Interviewer: The target is a DUF4242 domain-containing protein from Cyanobacteriota.

Target sequence: MALIVVETTYNPPIDQALWDELVERSAPCMTERNIVWKRTYLSRDRTRSICELEAADADTVRAAYQKGKVPYDQIWSANLIETLSAPINAL

Starting minibinder: HLELEEAVIRMWLSSGKAGERVFTGADLMNKHGPNYGPYIMQWVSKNGSPEDAARIRADLLRAWEEEVRPKRRAYRALREAERAAAAQ

Structure prediction before any mutation:
Amino acid sequence: MALIVVETTYNPPIDQALWDELVERSAPCMTERNIVWKRTYLSRDRTRSICELEAADADTVRAAYQKGKVPYDQIWSANLIETLSAPINAL
Amino acid sequence: HLELEEAVIRMWLSSGKAGERVFTGADLMNKHGPNYGPYIMQWVSKNGSPEDAARIRADLLRAWEEEVRPKRRAYRALREAERAAAAQ
């Protein structure tokens, strides 16, 4: 399994109703493909989102978004780099 | 601790082995949200057989289309109608 990042821009800004519809469209596609939604960062003006998913690869996620007609700008695989303590003082 | 959810999933895995039982996938997705299916599949892939995983995935997809999606669409339509009435 790999970490996959999805970047999406919303114009107009996404409201709760459209968000719920996109979640509904994606749910069966993600169950079919073993894609786990970990978290989403939504900008405060609701014009951009960064979704973090766990899946086999980016192509698997792209297929799910295309099948569910869920918008996206970019989808790419990533390595997670975390800081567990203050970087300057911990290193 | 995920004791309750794991216990429900373990009962679900055992239902086909202990006899014909009602599948509870719709209840879990209604309670936790429509994206709970993949969390169930992740657990089943680690703790169940390939046969269990195939059965549970098929049951989740059926439950979504037949039980969860229609209920969500009906609820959303009701909420929209209530909002329209309140705006008059």

All structures and binding outcomes here are computed predictions, not measurements.

What is your verdict on the binder mutation G37Q: a help, a hindrance, or neither?

Designer: A predicted hindrance. G37, in helix 3, only grazes target T31, and with glutamine the binder cannot be placed reliably. There may be little room for a side chain. The starting design stays.

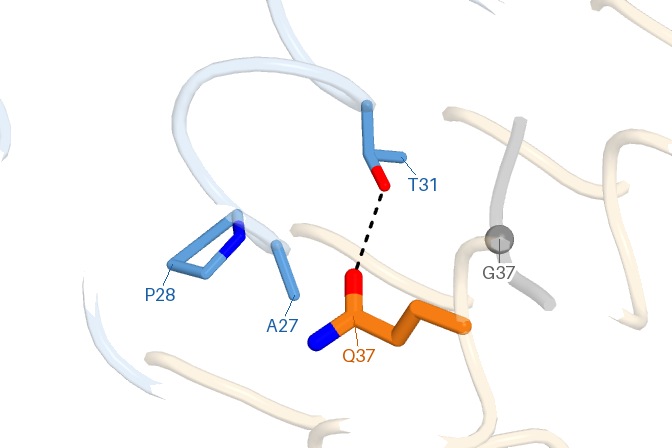
G37Q near target A27, P28 and T31, with the old side chain gray, the new one orange and target residues blue. Only one of the repeated predictions is pictured each time, with dashes for its possible hydrogen bonds; the text counts only contacts that most of the models share.

Interviewer: Does the variant with N30T, S45E and R72W outperform the running best?

Designer: Yes, by a large predicted margin, and it becomes the running best. In helix 4, R72's salt bridge to target E24 gives way to a tryptophan that lies against target D20, V23 and E24 and hydrogen-bonds to the D20 backbone. Binder R69 now pairs with E24. E45 gains a hydrogen bond to target N34, while position 30 makes no lasting contact. This variant alone cannot divide the credit.

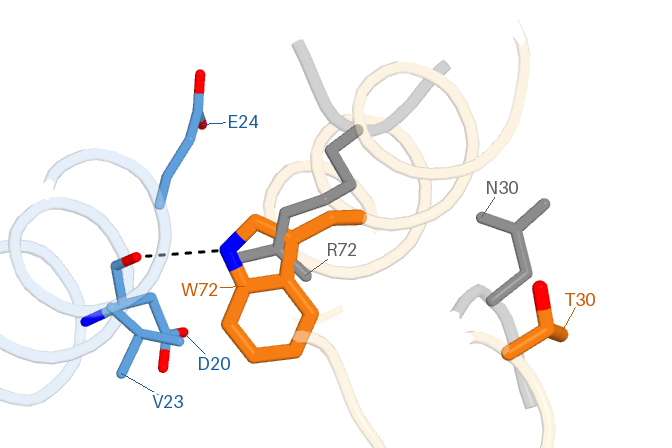
R72W and N30T, with target D20, V23 and E24.

Interviewer: Classify E5D, M29F, P38S and A63Q together: affinity-enhancing, affinity-reducing, or neutral?

Designer: Affinity-enhancing, as modelled, so all four carry forward. In helix 3, P38 rests against target M30, T31, I35 and V36, whereas serine hydrogen-bonds to the M30 and I35 backbone, offering a donor that proline lacks. F29, in helix 2, reaches target V23. Positions 5 and 63 stay off the interface.

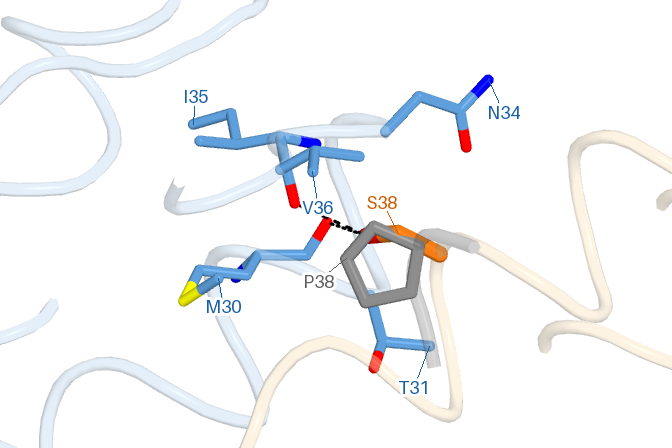
P38S, with target M30, T31, N34, I35 and V36.

Interviewer: Does D59E help or hinder?

Designer: Neither, really, in the prediction. Neither acid at this helix 4 position holds a target contact. Binder R79 gains a hydrogen bond to target Q16, but the mutation is not kept.

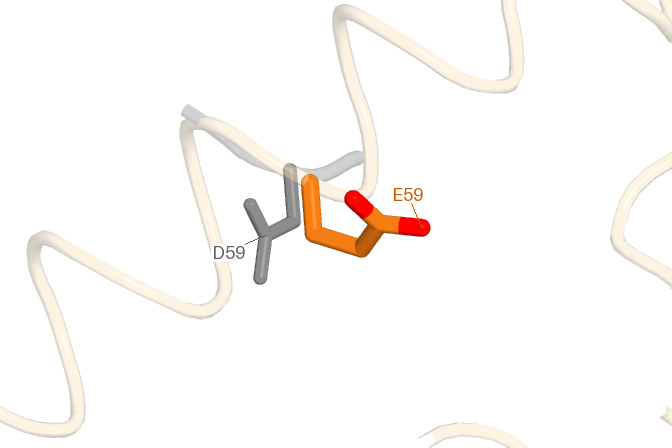
D59E, with no target residue close enough to draw.

Interviewer: Does the reversion W72R outperform the running best?

Designer: No, it is predicted to underperform, so W72 stays. Arginine regains its salt bridge with target E24 but gives up D20 and V23, and binder R69 loses its own bridge to E24. I infer that a broad ring serves better here, covering the target helix while neighbors supply the charge.

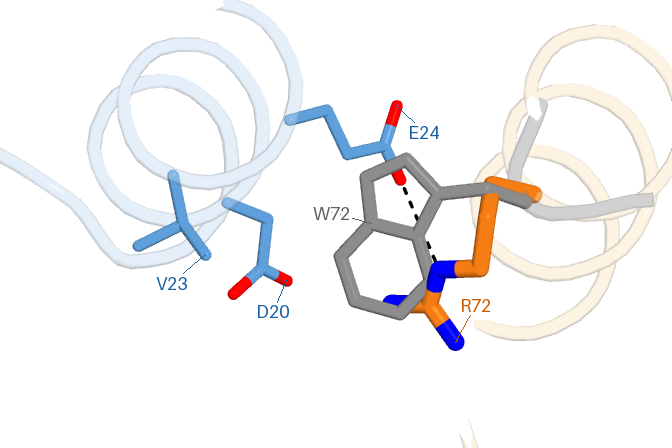
W72R, with target D20, V23 and E24.

Interviewer: How would you classify F29M, E45S and W72R together?

Designer: Strongly affinity-reducing, by prediction, and not kept. M29 only skims target V23 and A27, S45 loses the hydrogen bond to target N34, and R72 hardly reaches target E24. The drop exceeds that of W72R alone, suggesting that F29, E45 or both contribute.

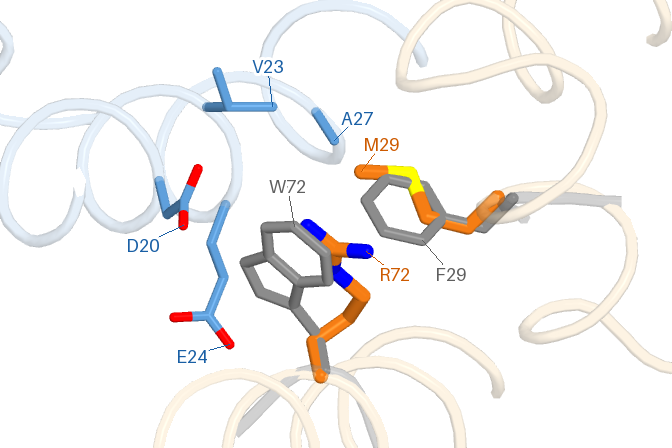
W72R and F29M, with target D20, V23, E24 and A27.

Interviewer: What is your verdict on Q42V, E45T and W64L?

Designer: A large predicted hindrance, so the running best stands. In helix 4, W64 spans target E24, A27 and P28, while the smaller leucine reaches only the latter two. V42 now touches target N34, and T45 keeps the hydrogen bond to it. Lost aromatic coverage is a plausible cause, though it is not isolated.

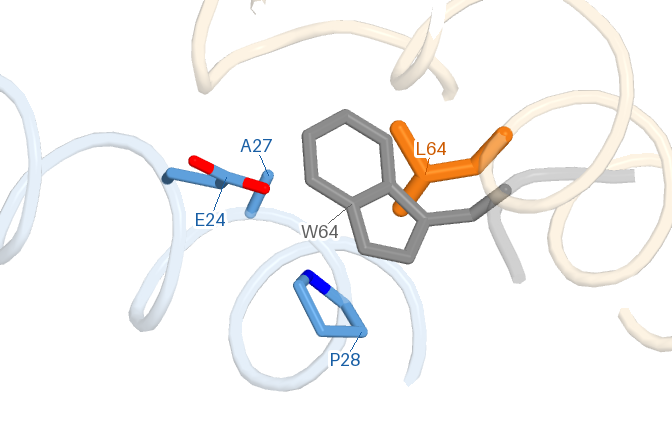
W64L, with target E24, A27 and P28.

Interviewer: Does the variant with P34A, L60V and R69K beat the running best?

Designer: No, its computed binding is weaker, and it is dropped. The binder's loop residue P34 meets target V23, A27, M30 and W37, and alanine keeps only A27. K69 touches target E24 without the salt bridge, while V60 retains target T31. Either the lost nonpolar contact or the lost charge pair could matter.

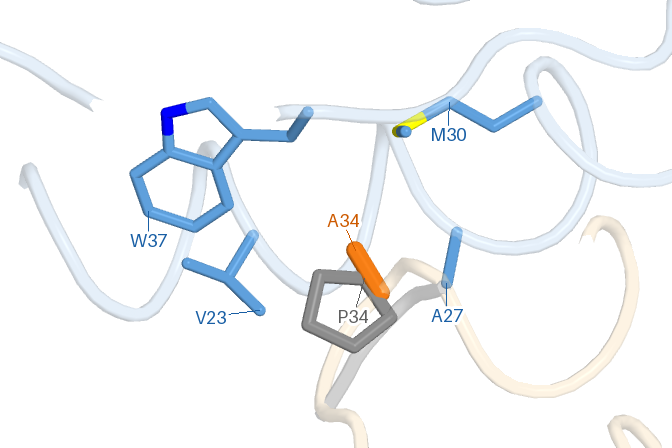
P34A, with target V23, A27, M30 and W37.

Interviewer: Classify the combination of N35E, S38N, R73K and R76L.

Designer: Sharply affinity-reducing in the prediction, and discarded. It replaces N35 and S38, which hydrogen-bond to the target backbone, along with two arginines that between them pair with target E21 and E24. No dependable bound arrangement emerges, so the new contacts are unknown.

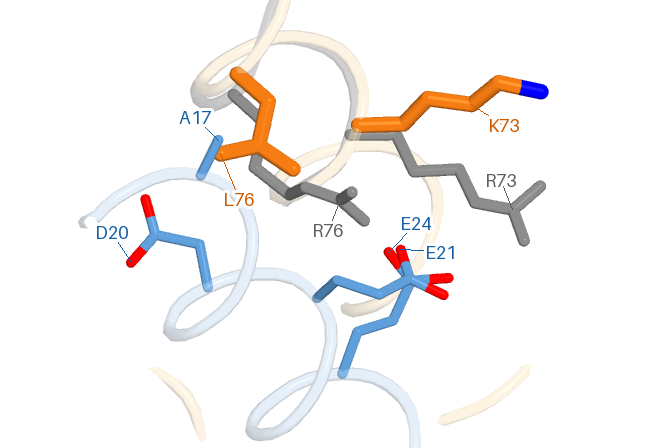
R76L and R73K laid onto the earlier design's pose, with target A17, D20, E21 and E24.

Interviewer: Is G25A a help, a hindrance, or neither?

Designer: A predicted help, giving a new running best. The contacts don't explain it: neither residue engages the target, and binder P34 even loses target V23. Alanine favors helices more than glycine does, so it may steady helix 2.

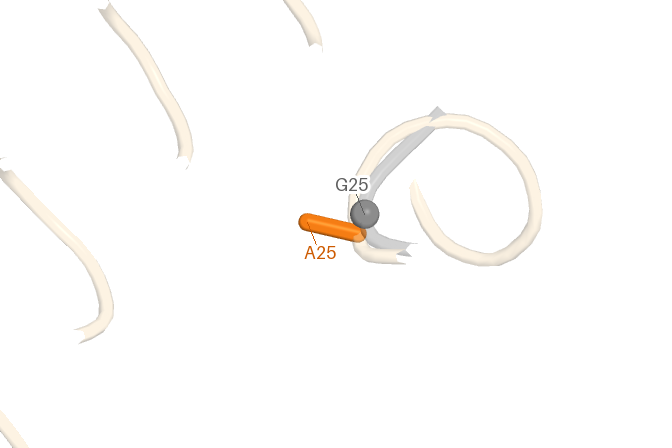
G25A, with no target residue near enough to show.

Interviewer: Do L61I, R73I and E80D together improve on that design?

Designer: No, modelled binding is far weaker, so they are left behind. In helix 4, position 61 shifts from target P28 and T31 to E32, I73 cannot form the salt bridge to target E24, and D80 loses a faint contact with target A17. Binder R76 also releases target E21. Poorer pairing with these acids may be part of the cost.

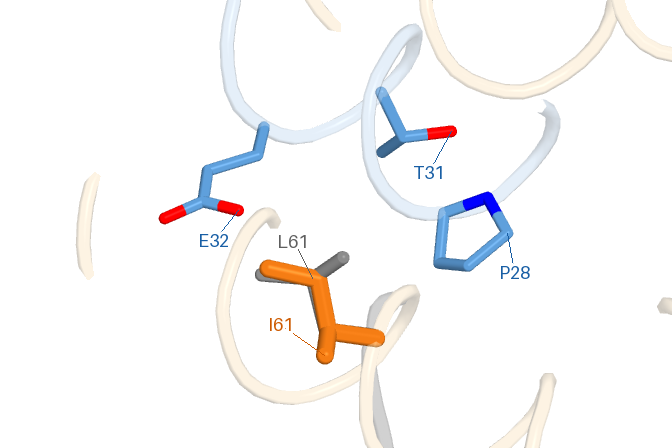
L61I, with target P28, T31 and E32.

Interviewer: Which class does S38D fall into?

Designer: Strongly affinity-reducing, as computed, so serine stays. Aspartate touches target V36 but loses the hydrogen bonds to the M30 and I35 backbone. Its charged side chain cannot donate a hydrogen bond and probably sits poorly beside backbone carbonyls.

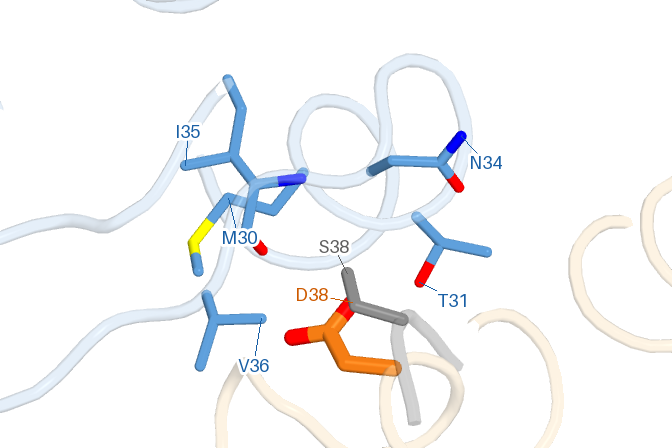
S38D, with target M30, T31, N34, I35 and V36.

Interviewer: And your verdict on R73S?

Designer: A large hindrance to predicted binding, so arginine stays. R73 lies along target E24 and forms a salt bridge with it, while serine does neither. Binder W72 also loses target V23 and its bond to the D20 backbone, suggesting that R73 helps seat its neighbor.

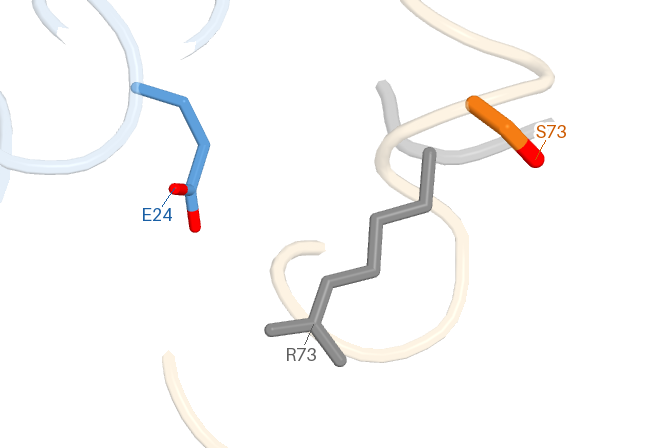
R73S, with target E24.

Interviewer: Does the variant with A25G, S38P, E45S and W72R outperform the running best?

Designer: No, it is expected to bind less well and is set aside. These reversions remove hydrogen bonds to target D20, M30, N34 and I35, and binder R69 again loses target E24. Binder F29 gains contact with target E24 and A27, apparently too little to compensate.

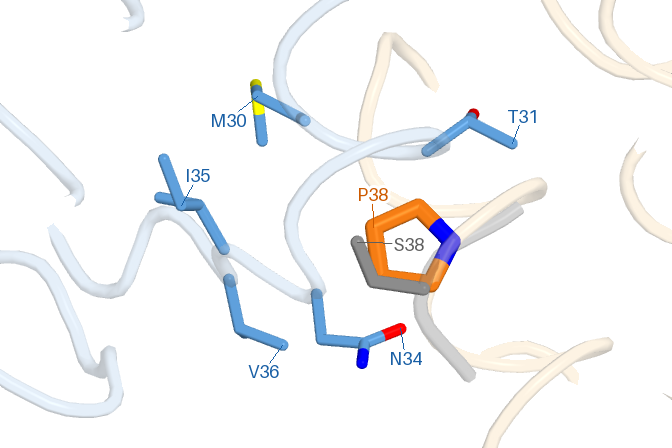
S38P, with target M30, T31, N34, I35 and V36.

Interviewer: How do you classify N35F, G37Y and R73N?

Designer: Heavily affinity-reducing, by prediction, and not adopted. The binder's placement becomes uncertain. Phenylalanine lacks the polar side chain of N35, which bonds to the backbone of target W37, tyrosine may crowd position 37, and N73 has no charge for target E24. Any of these could contribute.

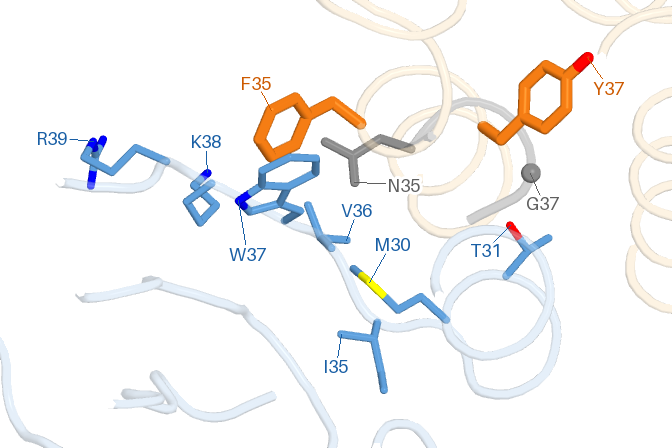
N35F and G37Y, with target M30, T31 and I35 through R39.

Interviewer: Does R83P help or hinder?

Designer: Neither, really, as modelled, and the running best is unchanged. Proline gives up R83's contact with target Q16, while binder E80 picks up target A17. This far end of helix 4 seems peripheral.

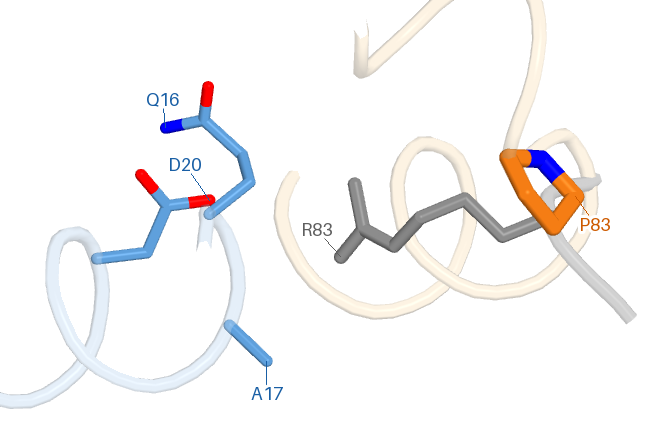
R83P, with target Q16, A17 and D20.

Interviewer: Do Q42N, W72K and R76Y outperform the running best?

Designer: No, they fall far short in the prediction and are not kept. N42 gains a hydrogen bond to target N34, but K72 retains only target E24, and Y76 loses the salt bridges to target E21 and E24. Binder R69 lets go of E24 too. The losses along this acidic helix probably outweigh the new bond.

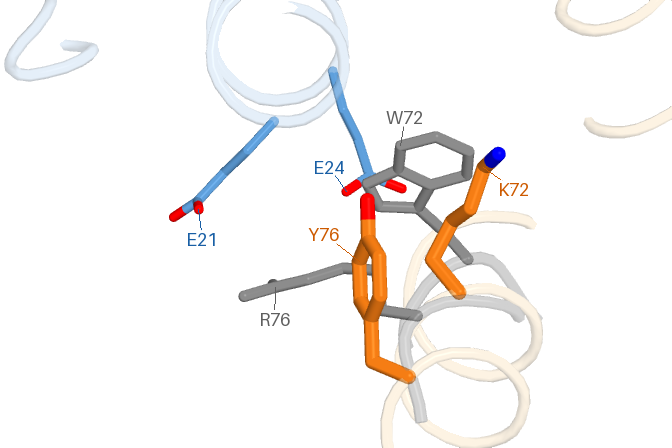
R76Y and W72K, with the old binder laid onto the new pose beside target E21 and E24.

Interviewer: Which design comes out best overall?

Designer: The one carrying E5D, G25A, M29F, N30T, P38S, S45E, A63Q and R72W. It is predicted to bind far better than the start, with a confidently modelled interface.

Its sequence: HLELDEAVIRMWLSSGKAGERVFTAADLFTKHGPNYGSYIMQWVEKNGSPEDAARIRADLLRQWEEEVRPKWRAYRALREAERAAAAQ

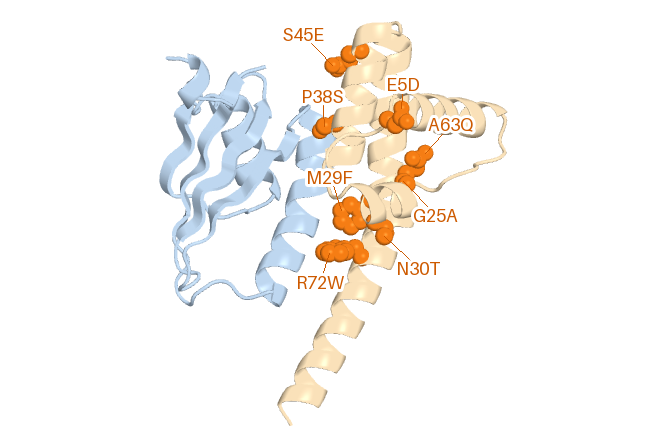
The whole final complex, with the target pale blue, the binder pale orange and side chains that differ from the start as orange spheres.

Interviewer: What does this target want from a binder?

Designer: Along the target's acidic stretch of D20, E21 and E24, the predictions favor tryptophan at binder position 72 and arginine at 73. Beside the backbone of target M30 and I35, they favor a small hydrogen-bond donor, serine, at 38. Single mutations support these choices, as well as glycine at 37 and alanine at 25, away from the interface.

Evidence from combined mutations is less certain. It favors binder R69 and R76 for the acids, F29, P34 and W64 for the nonpolar surface around target V23, A27, P28 and M30, and binder N35 and E45 for hydrogen bonds to target W37 and N34. The predictions argue against bulk at 37, negative charge at 38, trading the ring at 72 for another positive charge, and stripping away the arginines that face target E24.